Interviewer: The starting design is a 72-residue minibinder against a 3-hydroxyacyl-CoA dehydrogenase NAD binding domain-containing protein from Pseudoduganella.

The target, possibly one domain of that protein, is: MILLSLHSFTILFKEHPMTLQTSTNRPTPATPVFPPGGITRPFSRVGILGAGETGMHIARSLLDADIPVTVYEPERELLDAATASARTHFQNAVLDGELTASQRDRCVALLAGTINLHHLKDCDVIVDTLNASPEARDGVLRRLNELARTDAVLLTCTADGDASRTAPQMRFPENVLGMRWAAGAGAGQWELVPVKATSERALATATRLINSLA

The starting binder is: MEEAFKDFSEEEVEYIGELAYAKYKHDENDDEDSDDYENYFDYVRSLDDEQFEKFKKVMDVFLEYFEELENQ

Folding the sequences together gives this model.
Amino acid sequence: MILLSLHSFTILFKEHPMTLQTSTNRPTPATPVFPPGGITRPFSRVGILGAGETGMHIARSLLDADIPVTVYEPERELLDAATASARTHFQNAVLDGELTASQRDRCVALLAGTINLHHLKDCDVIVDTLNASPEARDGVLRRLNELARTDAVLLTCTADGDASRTAPQMRFPENVLGMRWAAGAGAGQWELVPVKATSERALATATRLINSLA
Amino acid sequence: MEEAFKDFSEEEVEYIGELAYAKYKHDENDDEDSDDYENYFDYVRSLDDEQFEKFKKVMDVFLEYFEELENQ
């Protein structure tokens, strides 16, 4: 029954066998035909290094703000557990009346998990919460230098937001700054910790990001 | 025939199928490079809640179909 109802998909399958595997067989982008008009959003995509408690807390806050998030975690089991926990979190929010079922499903649809840093190449901002050995972390930073957008902002949550060791390692130190949780402010809030090289543009971008976490 | 497709043109269903495939490839083979996943996020964000609910039904049909093909 369902397969017969896929008559349109069956035609696609016969005329374009596995064309869905590559974009080379897709006609010129006709994407604007489907969605409603213009999109004005502060971020296209935010990458998060590390699927630990801090990384996933930031991820959920961004998803609540309708911001796509890709979480990088090199250990598959940790990644899978974190993404399952995020789904449970959003389901509990529905049960508590904080989200509708549609809002939960949208948050889940905007969440991606990956063990492959390549999938962070198009992120506007990358938030580093990675809890790894210095050698593994340095390897991640070297890879980001090769793949990340030249204008991507890197926010370091490690070392209590002290980005002074990270910024010199990056091709564009002006796009690097720190981010830390300021617990002494009662309820607490995210605080930006720029380094000397941090540009005004990167600081403005990071400010927009922490405002999305509120 | 498929109830989820009733609100979409044949061209729209084909495009959603491409988005579904990009998501499926990423989720099943995220250790491989893929360039098409960005369009998925852009499309999801362009939808209001009613449109998203209809879209999700079509997406789920494609994702189930791809899983069935892999498990043969």

How do they sit together?

Designer: The structures and outcomes here all come from a computational model, so they are plausible predictions that no measurement has confirmed. The binder's third helix lies against target Pro68, Ala109, Leu110 and Ala112. The acidic loop before it runs along the target from Thr114 to Lys121, while the stretch after it meets target Arg106. The binder's other helices also reach the target's N-terminal region.

Interviewer: The first trial is D33S, in the acidic loop. What happens?

Designer: Predicted binding is about the same. Binder Asp33 rests against target His118, whereas the smaller, neutral serine finds no lasting partner. That contact appears dispensable, and the starting sequence remains the working design.

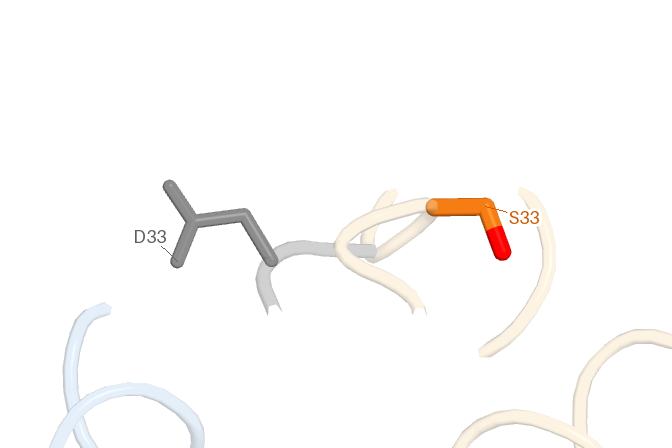
D33S is shown with the old side chain gray and the new one orange; target residues, blue in close-ups, are too distant to be drawn here. Dashes in these pictures mark polar contacts in a single prediction; a bond that most other predictions lack is treated as absent in the text.

Interviewer: What about D30Q in that loop, together with D36E in the third helix?

Designer: The pair leaves predicted binding essentially unchanged. Binder Asp30 has a salt bridge to target Arg76 and backbone hydrogen bonds to target Thr114 and His119; glutamine keeps only the His119 bond. Binder position 36 goes from grazing target Thr22 and Ser23 to grazing Leu20. The binder also moves and gains contacts with target Ser102, which may offset the losses. Neither mutation is kept.

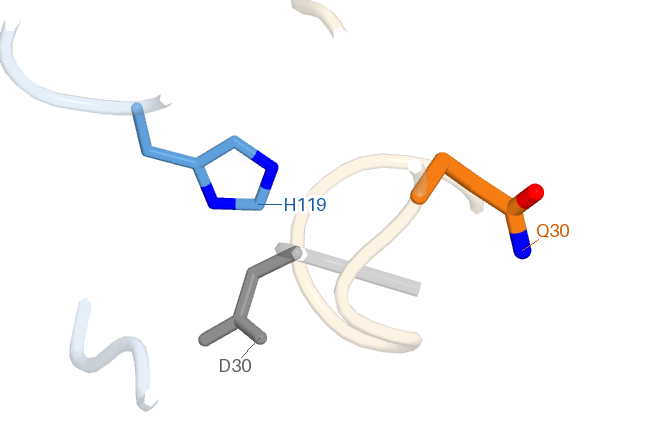
D30Q is shown with target His119.

Interviewer: How does K56L fare in the fourth helix?

Designer: It makes no real difference to predicted binding. Leucine lies against target Asp105 as the lysine does, suggesting that this contact does not need a positive charge. The working design keeps Lys56.

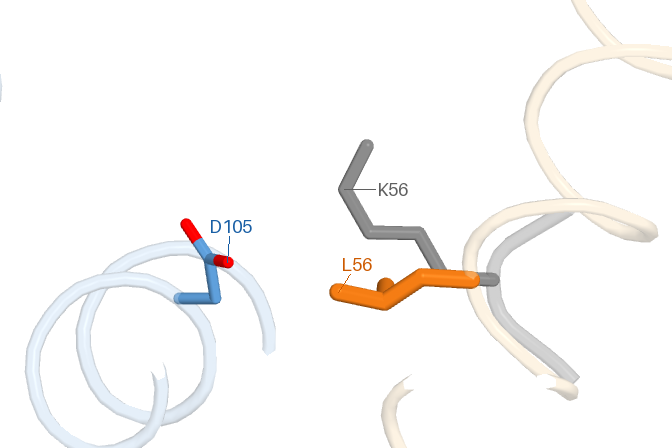
K56L is shown beside target Asp105.

Interviewer: And D36N, in the third helix?

Designer: Predicted binding holds level. The aspartate only brushes the target, while the neutral asparagine hydrogen-bonds to target Thr22. However, the binder settles differently and its Asp35 loses a salt bridge to target Lys121. Gain and loss may cancel, and the mutation is dropped.

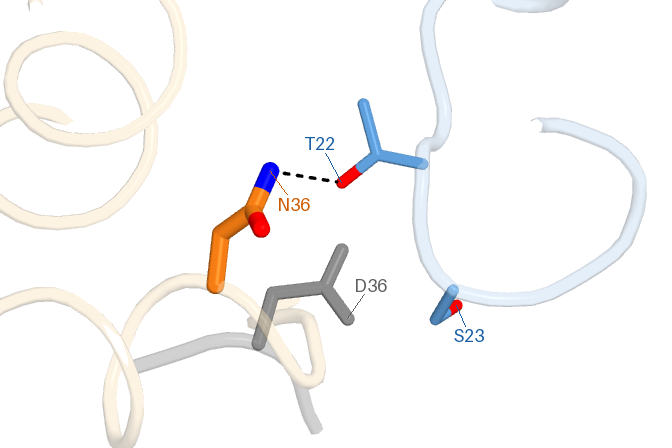
D36N is shown with target Thr22 and Ser23.

Interviewer: What does Y21Q do in the second helix?

Designer: There is little change in predicted binding. Binder Tyr21 leans on target Leu20 and Gln21, while glutamine only skims target Phe13 and His16. The ring's contacts seem to contribute little, but removing it brings no benefit, so tyrosine stays.

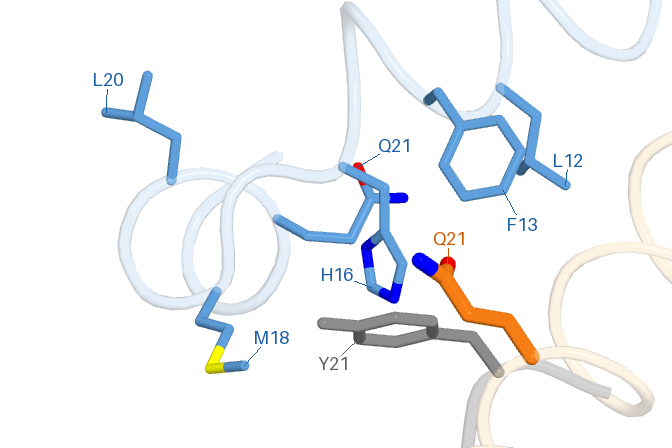
Y21Q is shown among target residues including Phe13, His16, Leu20 and Gln21.

Interviewer: In the same helix, what comes of H26F?

Designer: Predicted binding is stronger. Binder His26 sits against target His119, and phenylalanine keeps that contact while also reaching target Ala112 as the binder adjusts. A nonpolar ring probably suits the alanine's methyl group better, and it has no polar nitrogens to pull away from water. H26F enters the working design.

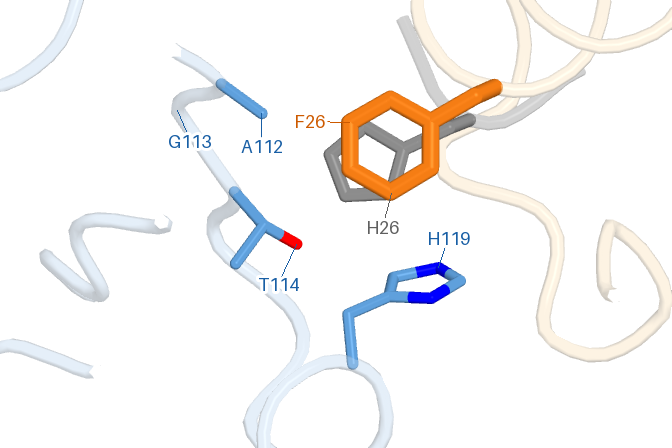
H26F is shown with target Ala112, Gly113, Thr114 and His119.

Interviewer: Next is D48W, in the loop between the third and fourth helices.

Designer: That makes predicted binding much weaker. The backbone of binder Asp48 hydrogen-bonds to target Arg106, which tryptophan hardly reaches. The binder is displaced, and its Asp30 backbone bond to target His119 and its Glu12 contact with target Phe34 also go. Tryptophan has the same backbone atoms, so the likely trouble is that its bulk, or the missing negative charge, changes how the loop sits by the arginine. Asp48 stays.

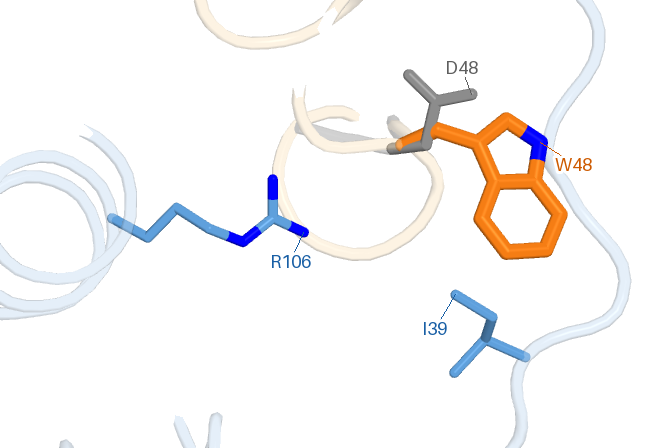
D48W is shown with target Ile39 and Arg106.

Interviewer: What happens with Y40F in the third helix?

Designer: Predicted binding stays about where it is. Removing the hydroxyl of binder Tyr40 costs a hydrogen bond to the backbone of target Ala109, but the ring still covers that residue. Either the bond matters little or new contacts compensate, such as binder Phe26 meeting target Thr70. The working design is unchanged.

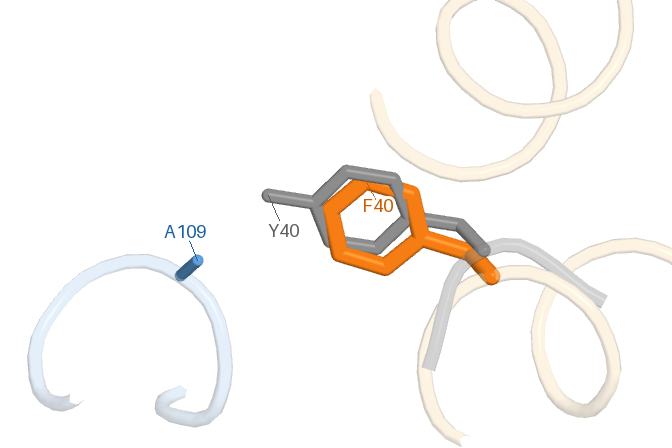
Y40F is shown beside target Ala109.

Interviewer: And Y15K, in the second helix?

Designer: Here predicted binding is weaker. Binder Tyr15 lies against target Pro29, whereas lysine only grazes Pro29 and Ala30, and binder Glu12 parts from target Phe34. Aromatic rings often pair well with proline, and a flexible, charged chain is probably a poor substitute. Tyrosine is retained.

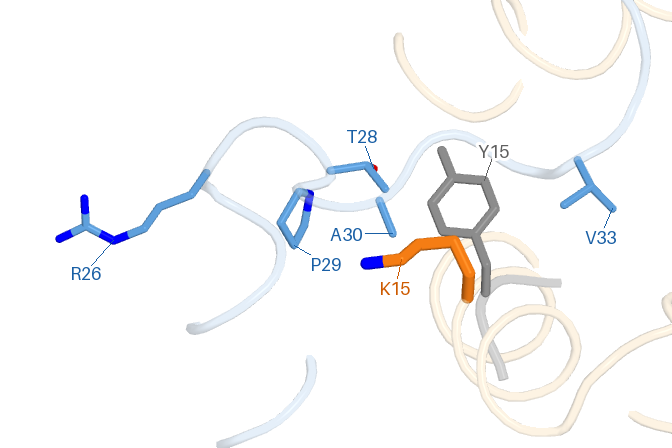
Y15K is shown with target Arg26, Thr28, Pro29, Ala30 and Val33.

Interviewer: How about F52L, in the fourth helix?

Designer: Predicted binding is much the same. Binder Phe52 spans target Asp105, Arg106 and Ala109. The smaller leucine loses Ala109 but holds the others, which seems to suffice. The backbone bond from binder Asp48 to target Arg106 disappears too, so losing that bond alone is unlikely to explain D48W. Phe52 remains.

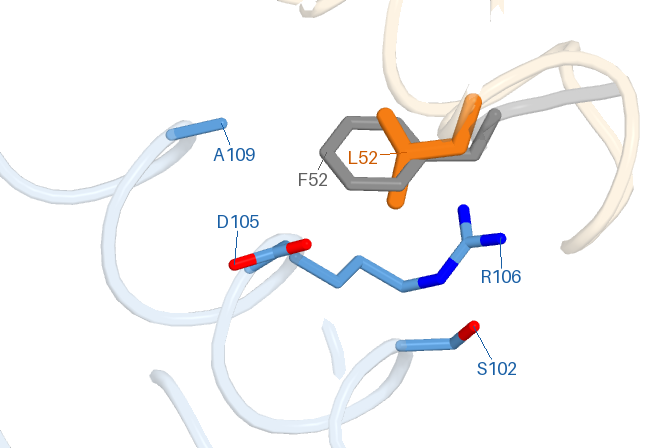
F52L is shown with target Ser102, Asp105, Arg106 and Ala109.

Interviewer: R45E reverses a charge in the binder's third helix. What follows?

Designer: Predicted binding becomes far weaker. Binder Arg45 sits near the like charge of target Arg41, but it hydrogen-bonds to the backbone of target Phe43 and Asp66 and touches target Pro68 and Leu110. Glutamate gains a salt bridge to target Arg41 while giving up those hydrogen bonds and the Leu110 contact. Binder Asp49 also loses its salt bridge to target Arg106. Arginine's reach and ability to donate hydrogen bonds apparently outweigh the charge pairing, and it stays.

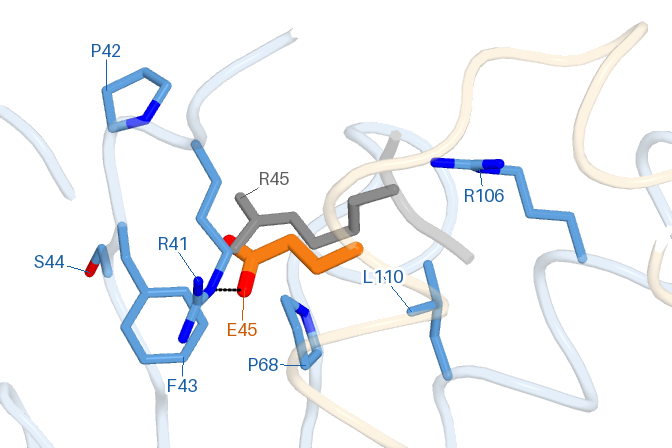
Binder mutation R45E is shown among target residues including Arg41, Phe43, Pro68, Arg106 and Leu110.

Interviewer: What do Y40F and S46A do together in the third helix?

Designer: They give stronger predicted binding. Binder Phe40 again touches target Ala109 without the hydrogen bond. Binder Ser46 only brushes target Pro35 and Pro36, whereas Ala46 makes a backbone-to-backbone hydrogen bond with target Ile39. Binder Asp33 and Asp35 also gain hydrogen bonds to target His118.

Since Y40F alone is neutral, S46A seems to make the difference, by itself or in combination. Alanine favors helices and may help position the backbone. Both mutations join H26F in the working design.

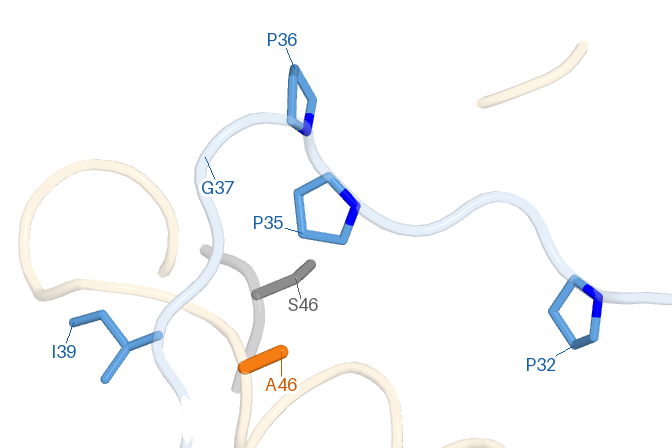
S46A is shown with target Pro32, Pro35, Pro36, Gly37 and Ile39.

Interviewer: And F41Q, in that same helix?

Designer: With glutamine, predicted binding is stronger. Binder Phe41 contacts target Arg45, Pro68, Leu110 and Ala112. Glutamine keeps only Leu110 among these, but hydrogen-bonds to the backbone of target Ala109 and Leu110. Those residues end a target helix, where free carbonyl groups often welcome a donor, so an amide may fit better than a ring. Binder Tyr37 also comes to rest on target Ala112. F41Q is carried forward.

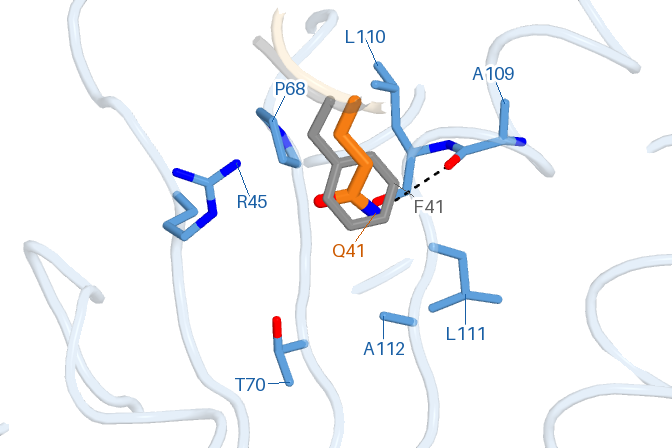
F41Q is shown among target residues including Arg45, Pro68, Ala109, Leu110 and Ala112.

Interviewer: What does F52L do on this working design?

Designer: Again, predicted binding hardly moves. Binder Phe52 now meets target Ser102, Asp105 and Arg106, and leucine retains Ser102 and Arg106. In both settings a smaller hydrophobic side chain seems adequate but no better, so it is not adopted.

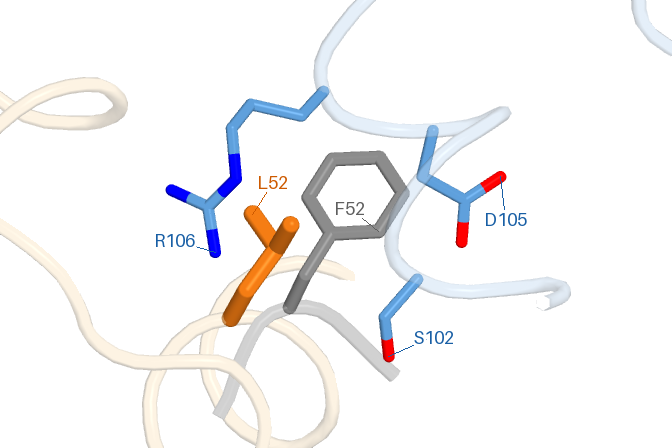
F52L is shown with target Ser102, Asp105 and Arg106.

Interviewer: What about E38L in the third helix, with D48Y in the loop after it?

Designer: Predicted binding comes out weaker. Binder Leu38 still touches target Arg45 and Asp122. It avoids the glutamate's likely repulsion from Asp122 but forfeits the salt bridge to target Arg45. Binder Tyr48 lacks the aspartate's backbone bond to target Arg106 and only skims that residue and Gly37. Binder Gln41 also loses its bond to target Ala109. The result echoes D48W, but neither mutation is tested alone, so the blame cannot be assigned. Both are discarded.

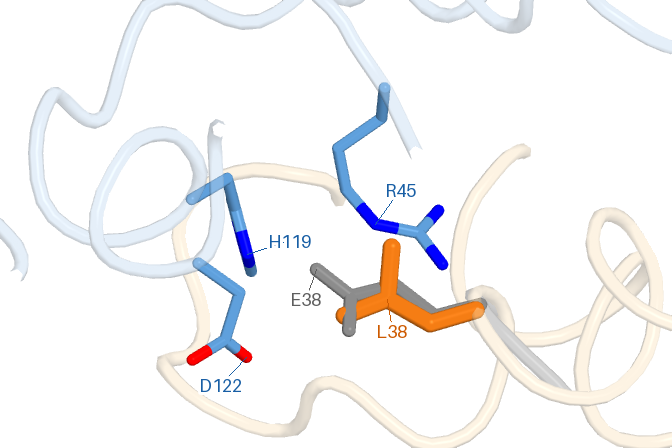
E38L is shown with target Arg45, His119 and Asp122.

Interviewer: Which design is best overall?

Designer: The one carrying H26F, Y40F, F41Q and S46A. Its predicted binding is much stronger than the starting design's, and its interface is modelled with confidence.

Its sequence is: MEEAFKDFSEEEVEYIGELAYAKYKFDENDDEDSDDYENFQDYVRALDDEQFEKFKKVMDVFLEYFEELENQ

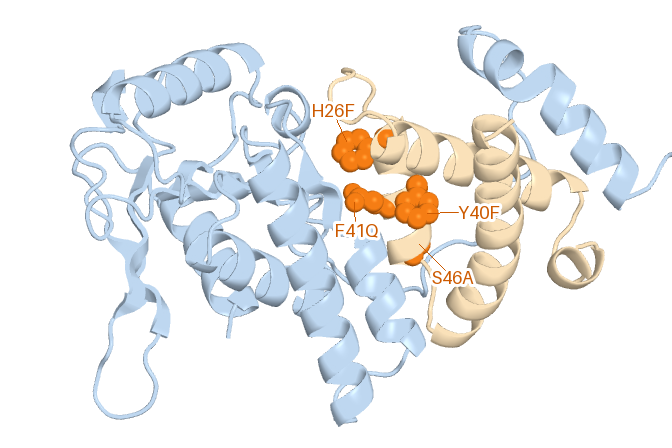
The whole final complex is shown with the target pale blue, the binder pale orange and the side chains that differ from the start as orange spheres.

Interviewer: So what does this target want from a binder?

Designer: The predictions favor an interface built around the binder's third helix and the segments flanking it. At binder position 26 they prefer a nonpolar ring against target Ala112 and His119. They also favor side chains that hydrogen-bond to the target's backbone: glutamine at 41 for target Ala109 and Leu110, and arginine at 45 for target Phe43 and Asp66. Alanine at 46 is favored alongside phenylalanine at 40, as are aspartate at 48 beside target Arg106 and tyrosine at 15 against target Pro29.

Binder positions 21, 30, 33, 36, 52 and 56 tolerate the substitutions tried. The predictions argue against a bulky aromatic at 48, lysine at 15, and reversing the charge at 45, where a new salt bridge comes at the price of hydrogen bonds to the target's backbone.